# Designing a minibinder against a Shewanella chalcone isomerase family protein

Our target is a chalcone isomerase family protein from Shewanella, or possibly one domain of it: MKVYTLLLCIVLTPLSVSSAQFERDLIEKEQVNVNLLQVYDNKHIELQMVGEADMDLLWFSIYSARLMSVDGDYQNSQLPLKLEIQYHRDIEAEDLIEATVDQWQHIGIANQDIPRLQQQIEQAWPDVKEGDKLSFMMHSDDLGQFYYNDKPLPIIEEPGFSKAFLGIWLSEQTSRPELREQLIGANK

We start from this 67-residue minibinder: QRRKPSREEQRAAARYIISILRSRPINASERKFLEALEEFLSEENPEDDDKRFFRIIFKYGFDFLSQ

Predicted complex (target, then binder):
């Protein structure tokens, strides 16, 4: 029995333009729903640790961080990436945001782009308490999501946001190159 | 297991950082750090020293302390 016979009968059936458009619309809606479900279930994706580091300044133990990927390797083609931060001190959201903006300037994010990136974290971030986790899942340069104590925050779909945010730790221009080396597993 | 430094130890650390910053040319970010440390030392509020010093270090100290 040849598959071509069935395909030929389907292909030869005339379809109206409105009927083909209707099928395309249904496929698009299903793909959107699948993407939303994947985003809501991202904490169920089993990721592997790439590296981990502690962020200390003087005697202040500020946070521990882990970088995680699908296979535990950092290569640039490996998405999603997750940065998981566990705080060791109470920090107000205002101070987290200000530090983030300063680090974006440090790694060379253009000043004209910073306001739209800053707006995303001003809408999303809570104050953190000692022991709290704030994690970020990067699905693309433009698509990502924060998690507060494993609870998903609103999805961020903003051009370049995910790359800019993870760039604070992962850019070669990072203010903390030793932290970067530990997170990407370069010391393995 | 770091011991929490005393008020005097925190102020001694601030004075030490100021001395380093004053000993060489500094950029605009380091100038803000210097000014914040000087303001910290000028105020007498013993109940808030740990919080005030942490905020200064967290806001301005990353680049300085990373080197």
């Amino acid at each position: 029995m040849k598959v071509y016979t069935l395909l030929l009968c389907i292909v030869l059936t005339p379809l109206s333009v409105s009927s083909a458009q209707f099928e395309r619309d249904l496929i698009e809606k299903e793909q959107v729903n699948v993407n939303l479900l994947q985003v809501y279930d991202n904490k169920h994706i089993e990721l592997q640790m790439v590296g981990e580091a502690d962020m200390d300044l003087l005697w202040f133990s500020i946070y521990s961080a882990r970088l995680m990927s699908v296979d535990g390797d950092y290569q640039n083609s490996q998405l999603p990436l997750k940065l998981e931060i566990q705080y060791h001190r109470d920090i107000e959201a205002e101070d987290l945001i200000e530090a983030t903006v300063d680090q974006w300037q440090h790694i060379g994010i253009a000043n004209q782009d910073i306001p739209r990136l800053q707006q995303q974290i001003e809408q999303a971030w809570p104050d953190v308490k000692e022991g709290d986790k704030l994690s970020f899942m990067m699905h693309s340069d433009d698509l990502g999501q924060f998690y507060y104590n494993d609870k998903p925050l609103p999805i961020i779909e903003e051009p370049g946001f995910s790359k800019a945010f993870l760039g604070i730790w992962l850019s070669e221009q990072t203010s903390r190159p030793e932290l970067r080396e530990q997170l990407i597993g370069a010391n393995k | 297991q770091r011991r929490k430094p005393s008020r005097e130890e925190q102020r001694a650390a601030a004075r030490y950082i100021i001395s380093i910053l004053r000993s060489r040319p500094i950029n605009a970010s380091e100038r803000k750090f210097l000014e914040a440390l000087e303001e910290f030392l000028s105020e007498e509020n013993p109940e808030d020293d740990d919080k005030r010093f942490f905020r200064i270090i967290f806001k301005y100290g990353f680049d300085f302390l990373s080197q």

Let's look at the site. On one side, the target's M55 to I62 run through strands and a loop, presenting L57, L58, W59 and F60. On the other, a target helix carries D95, L96, E98, A99, D102, Q103 and H106. Its loop residues R89, I91, S175 and R176 complete the surface. The binder lays its third helix across this site, while its first helix and opening loop meet the target's W59.

All structures and changes in binding here are computed predictions, with no measurement to confirm them.

## The pocket around the target's F60 and I91

We begin with F54M in the binder's third helix, and it ranks worse than the start. The phenylalanine rests against the target's F60, I62, R89 and I91, whereas methionine reaches only I62 and R89. A slim, flexible chain probably fills this space less well than a flat ring.

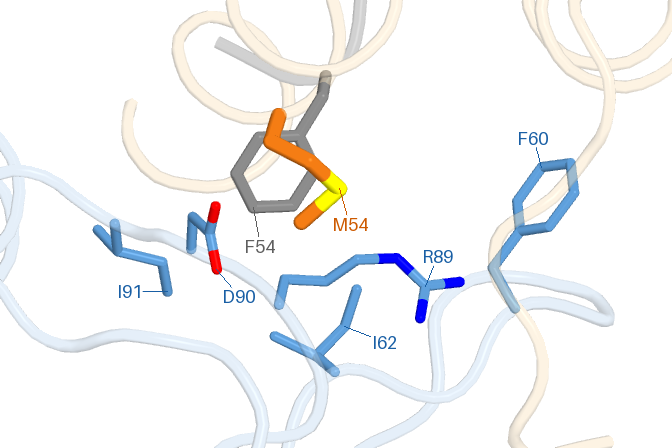
F54M beside the target's F60, I62, R89 and I91, with the old side chain gray, the new one orange and target residues blue. Each close-up shows one of several predicted models, with close polar atoms joined by dashes; only those that persist from model to model count as bonds in the text.

The next variant combines P5W, D63H and L65M, and ranks about the same. In the binder's opening loop, W5 keeps proline's contact with the target's W59. On the third helix, M65 still lies against the target's L57 and L58, and H63 hydrogen-bonds to D102 where aspartate bonded to H106. Nearby contacts come and go, and we keep the starting design.

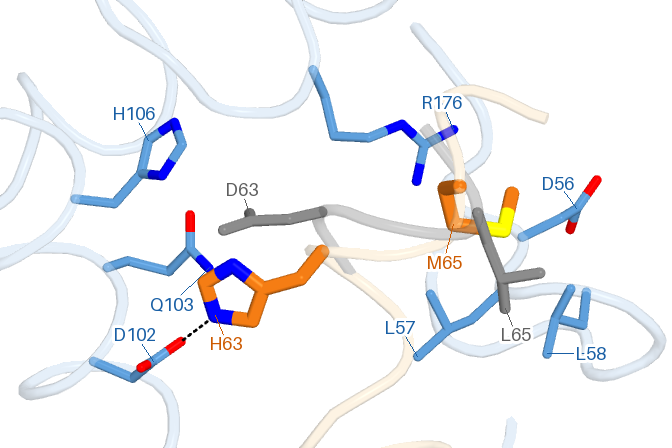
L65M and D63H near the target's L57, L58, D102 and H106.

With F54Q, R55E and F62L together, the design ranks far worse. No reliable pose emerges, so we can only reason from the old contacts. Glutamine puts a polar group in the pocket, glutamate faces the target's D95 where arginine made a salt bridge, and leucine replaces a ring on the target's M55 and L57. We cannot apportion the blame.

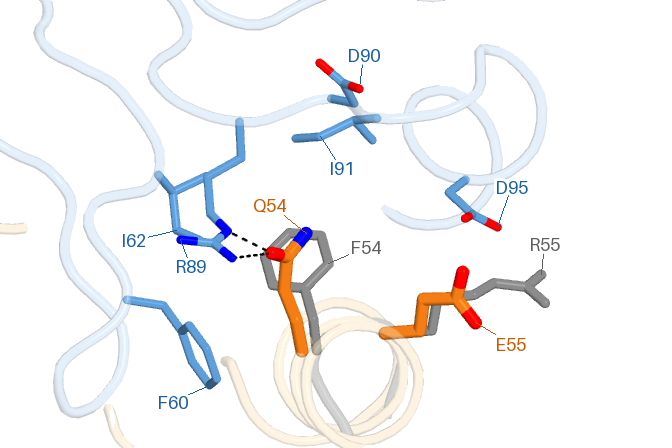
F54Q and R55E with the target's F60, I62, R89, I91 and D95.

Pairing F53I with F54L also ranks worse. The binder's I53 keeps the target's W59 and F60 but lets go of L58, and L54 keeps F60 and R89 but misses I62 and I91. Both side chains remain hydrophobic, so the trouble may be their reach and shape.

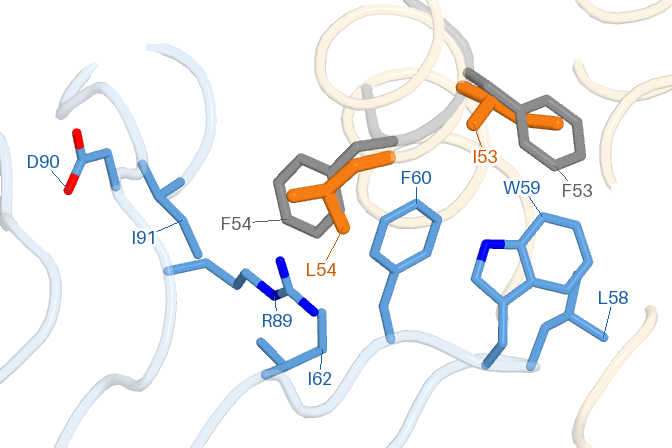
F54L and F53I among the target's L58, W59, F60, I62 and I91.

## The target's acidic helix and its surroundings

Now take K59L with F62Q, a variant that ranks better. The binder's lysine formed a salt bridge with the target's E98; leucine instead nestles against D95, E98 and A99. Even acidic residues have carbon stems that a hydrophobic neighbor can cover. Q62 retains the ring's contacts with the target's M55 and L57, and the binder's D63 gains a hydrogen bond to Q103. Neither swap can claim sole credit, and both enter the best design so far.

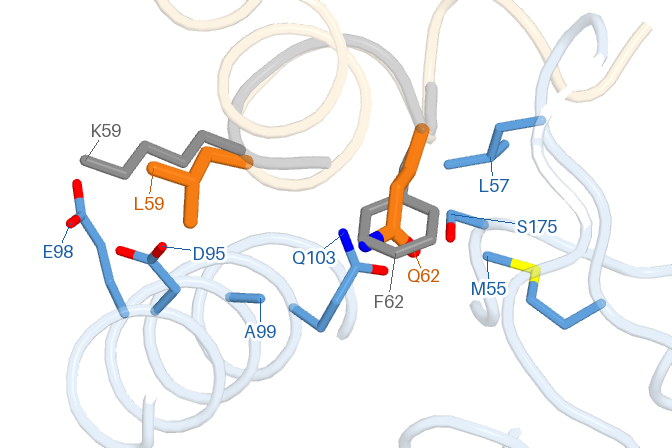
F62Q and K59L with the target's M55, L57, D95, E98 and A99.

On that background, F54Y ranks worse. Tyrosine gains a hydrogen bond to the target's R89 but loses I91, and the binder shifts. Its D50 gives up a salt bridge with R89, and its P5 and Q10 leave the target's W59. New contacts from the binder's R2 apparently do not compensate. The pocket seems to have little room for the hydroxyl.

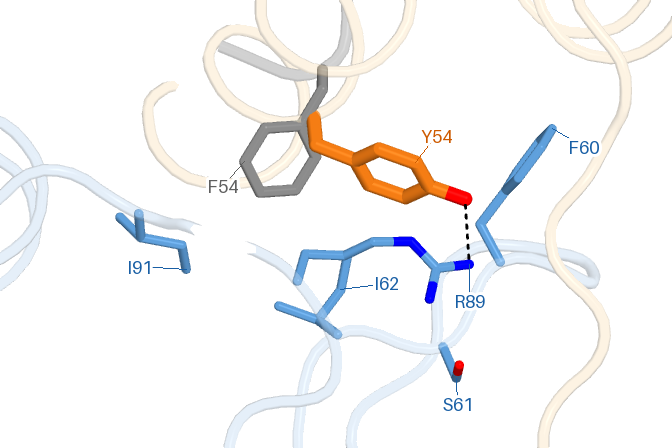
F54Y near the target's F60, I62, R89 and I91.

D63E leaves the ranking about where it was. The binder's aspartate hydrogen-bonds to the target's Q103 and H106, but sits near the like charge of D102. The longer glutamate simply rests on H106. Losing the bonds and easing the repulsion may cancel out, and D63 stays.

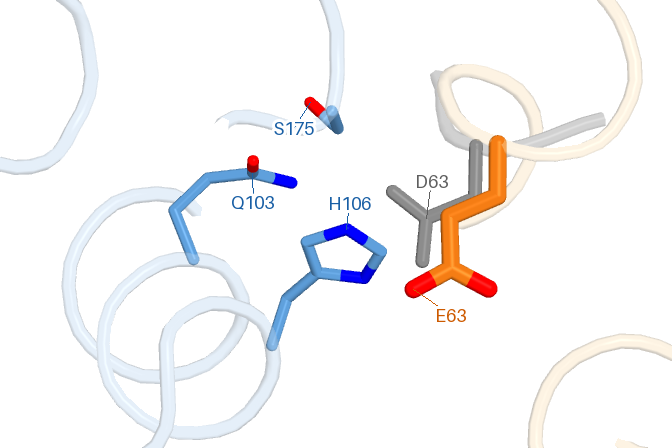
D63E beside the target's Q103 and H106.

## The target's hydrophobic loop and the helix opposite

Combining P5I, I17L and F53L again ranks about the same. The binder's I5 meets the target's W59 as proline did, and L17, in the first helix, only grazes L58, like the isoleucine before it. L53 loses the target's L58 but holds W59 and F60, suggesting that this position can do without a ring. These swaps are set aside.

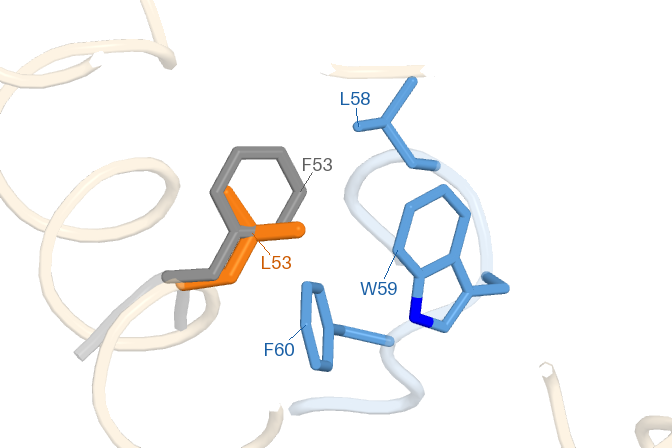
F53L against the target's L58, W59 and F60.

The variant with I57M and L59S ranks worse. The binder's I57 touched the target's L57, L58 and F60, while methionine keeps only L58. Serine is too short to do more than brush the helix where leucine covered D95, E98 and A99. Either loss of packing could explain the result, which comes despite a new hydrogen bond from the binder's S29 to the target's D102.

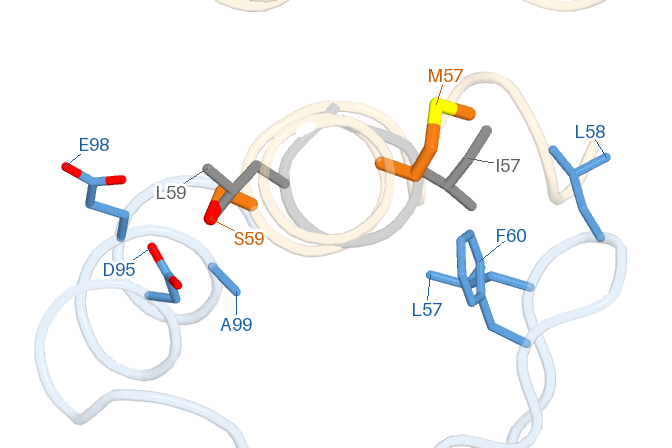
L59S and I57M with the target's L57, L58, F60, D95, E98 and A99.

A13D plus F54I ranks worse too. In the binder's first helix, alanine sat against the target's W59, and the charged aspartate hardly meets it. Isoleucine at 54 reaches the target's F60 and R89 but not I62 or I91, just as leucine did. The binder's Q10 and F53 also come off W59, so both regions may contribute.

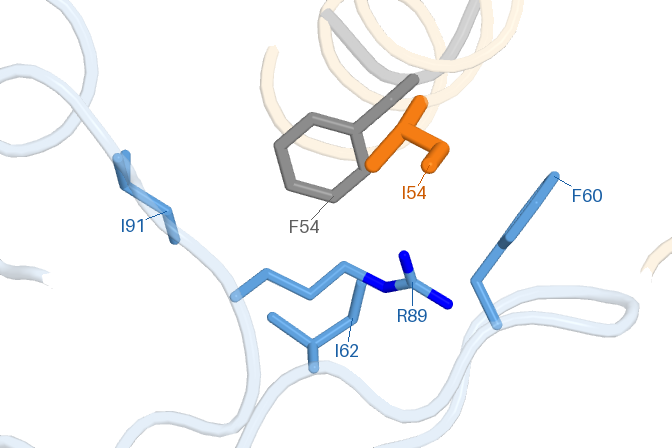
F54I with the target's F60, I62, R89 and I91.

What about L59F alone? It ranks far worse. The ring touches the target's E98 and A99 but loses D95. The effects spread: the binder's F58 leaves the target's I91, and its D63 loses the bond to Q103 and the packing on H106. I would infer that the ring is too bulky for the helices to sit together as before.

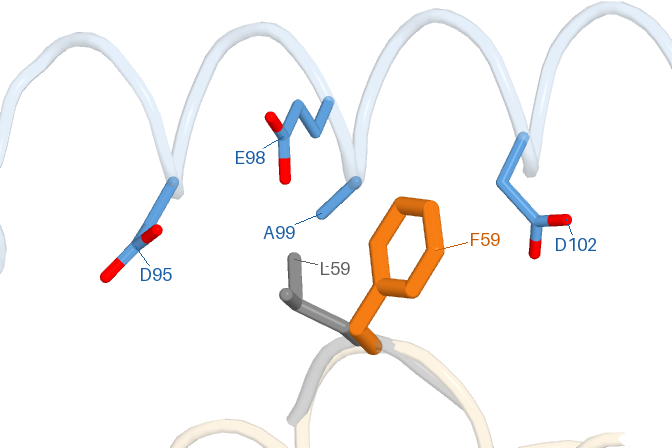
L59F facing the target's D95, E98, A99 and D102.

R55Y, another single swap, ranks far worse as well. By now the binder's arginine forms salt bridges with both D95 and E98 of the target. Tyrosine still leans on D95 but has no charge to offer. With little else changing, this points to the value of a positive charge beside these acids.

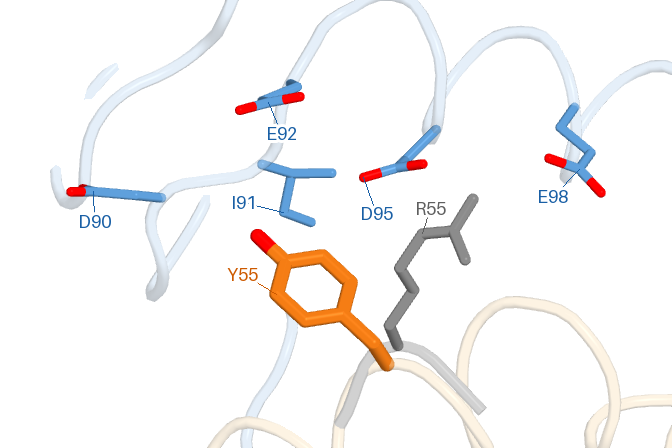
R55Y near the target's I91, E92, D95 and E98.

When F54Y, R55H and L65M come together, the result ranks far worse. The binder's Y54 again bonds to the target's R89 and loses I91, the pose shifts, and the salt bridge from the binder's D50 breaks. H55, shorter than arginine and mostly neutral, offers the target's D95 a hydrogen bond in place of the salt bridges. M65 slides off the target's L58 toward M55 and D56. The changes at 54 and 55 echo earlier losses, though we cannot separate their shares.

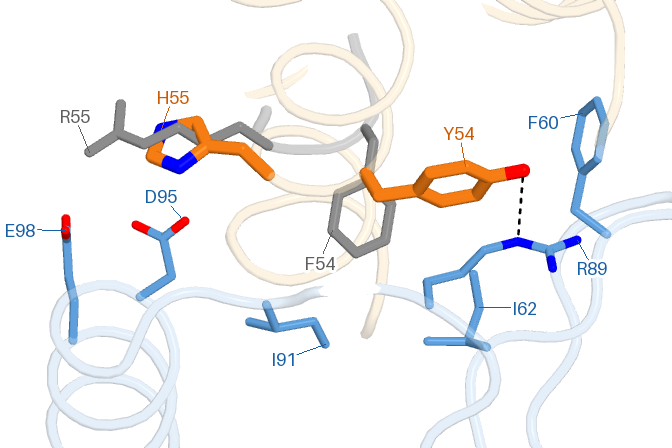
F54Y and R55H with the target's F60, I62, R89, I91, D95 and E98.

A variant carrying F53E, F54D and Y60R ranks far worse, and its pose cannot be placed with confidence. Acids replace the binder rings that covered the target's L58, W59, F60, I62 and I91, and burying charge against such residues is usually costly. The binder's Y60, which hydrogen-bonded to the target's E98, is gone too.

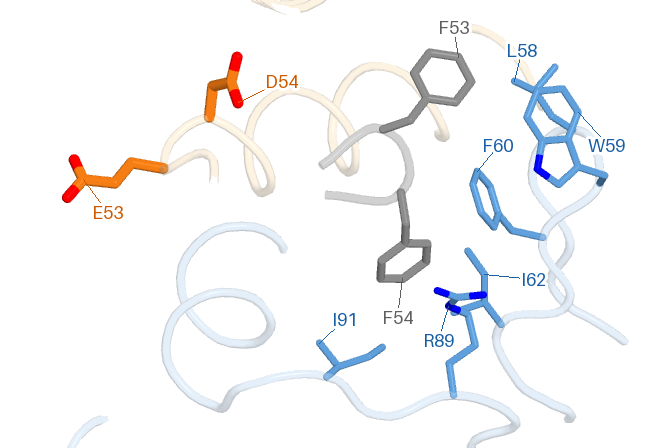
F54D and F53E laid onto the earlier design's pose, near the target's L58, W59, F60, I62 and I91.

Next come R2P, F53L and I57L, which together rank better. In the binder's opening loop, arginine only grazed the target's S61, and proline makes no lasting contact. The binder's L53 keeps only W59, while its L57 holds the target's L58 and F60 but loses the target's L57. Elsewhere, the binder's D50 settles onto F60 and its F58 onto the target's L57. These contacts do not clearly explain the gain, but all three swaps join the best design so far.

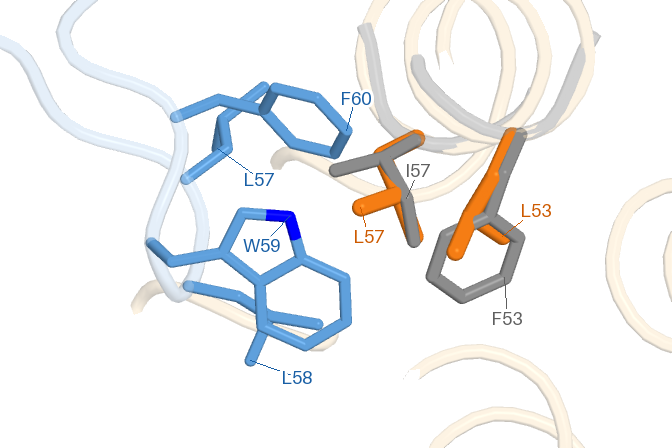
I57L and F53L against the target's L57, L58, W59 and F60.

Adding A14I in the binder's first helix ranks better again. Alanine had no stable contact with the target, and isoleucine only just reaches L58. However, the binder's L53 now meets the target's F60, and its L57 meets the target's L57. The larger side chain may work indirectly, by supporting these neighbors. We keep it.

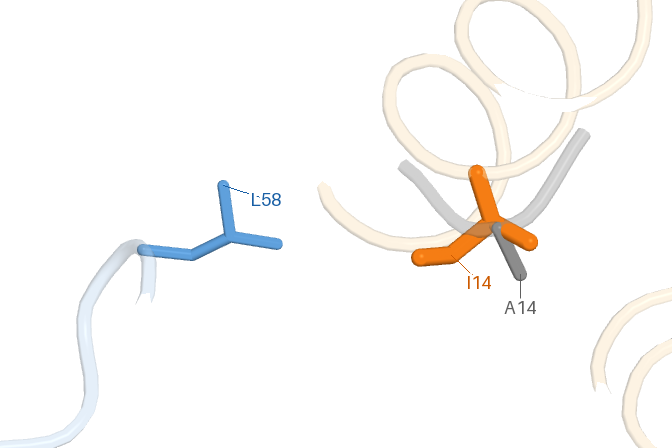
A14I near the target's L58.

## The whole interface

The best design overall carries R2P, A14I, F53L, I57L, K59L and F62Q. It ranks far better than the start, with a confidently predicted interface: QPRKPSREEQRAAIRYIISILRSRPINASERKFLEALEEFLSEENPEDDDKRLFRILFLYGQDFLSQ

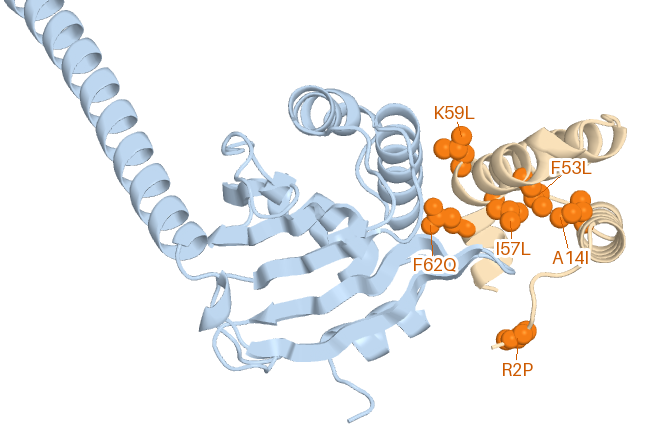
The final complex, with the target pale blue, the binder pale orange and side chains that differ from the start as orange spheres.

So what does this target want? The predictions favor a hydrophobic face on the binder's third helix, centered on phenylalanine at 54, against the target's F60, I62, R89 and I91. Every variant that replaces it ranks lower. The binder's F58, never varied, extends that face to L96 and A99. Leucines suit binder positions 53, 57 and 65 along the target's L57 to F60, with isoleucine at 14 nearby and P5, Q10 and A13 around W59.

Toward the acidic helix, the predictions favor arginine at binder position 55 and a medium-sized hydrophobic side chain, leucine, at 59. The edge is more forgiving: 62 accepts glutamine, and 63 takes either acid. They argue against charge in the hydrophobic patch, a hydroxyl or a non-aromatic side chain at 54, a bulky ring or probably a very small residue at 59, and losing the positive charge at 55.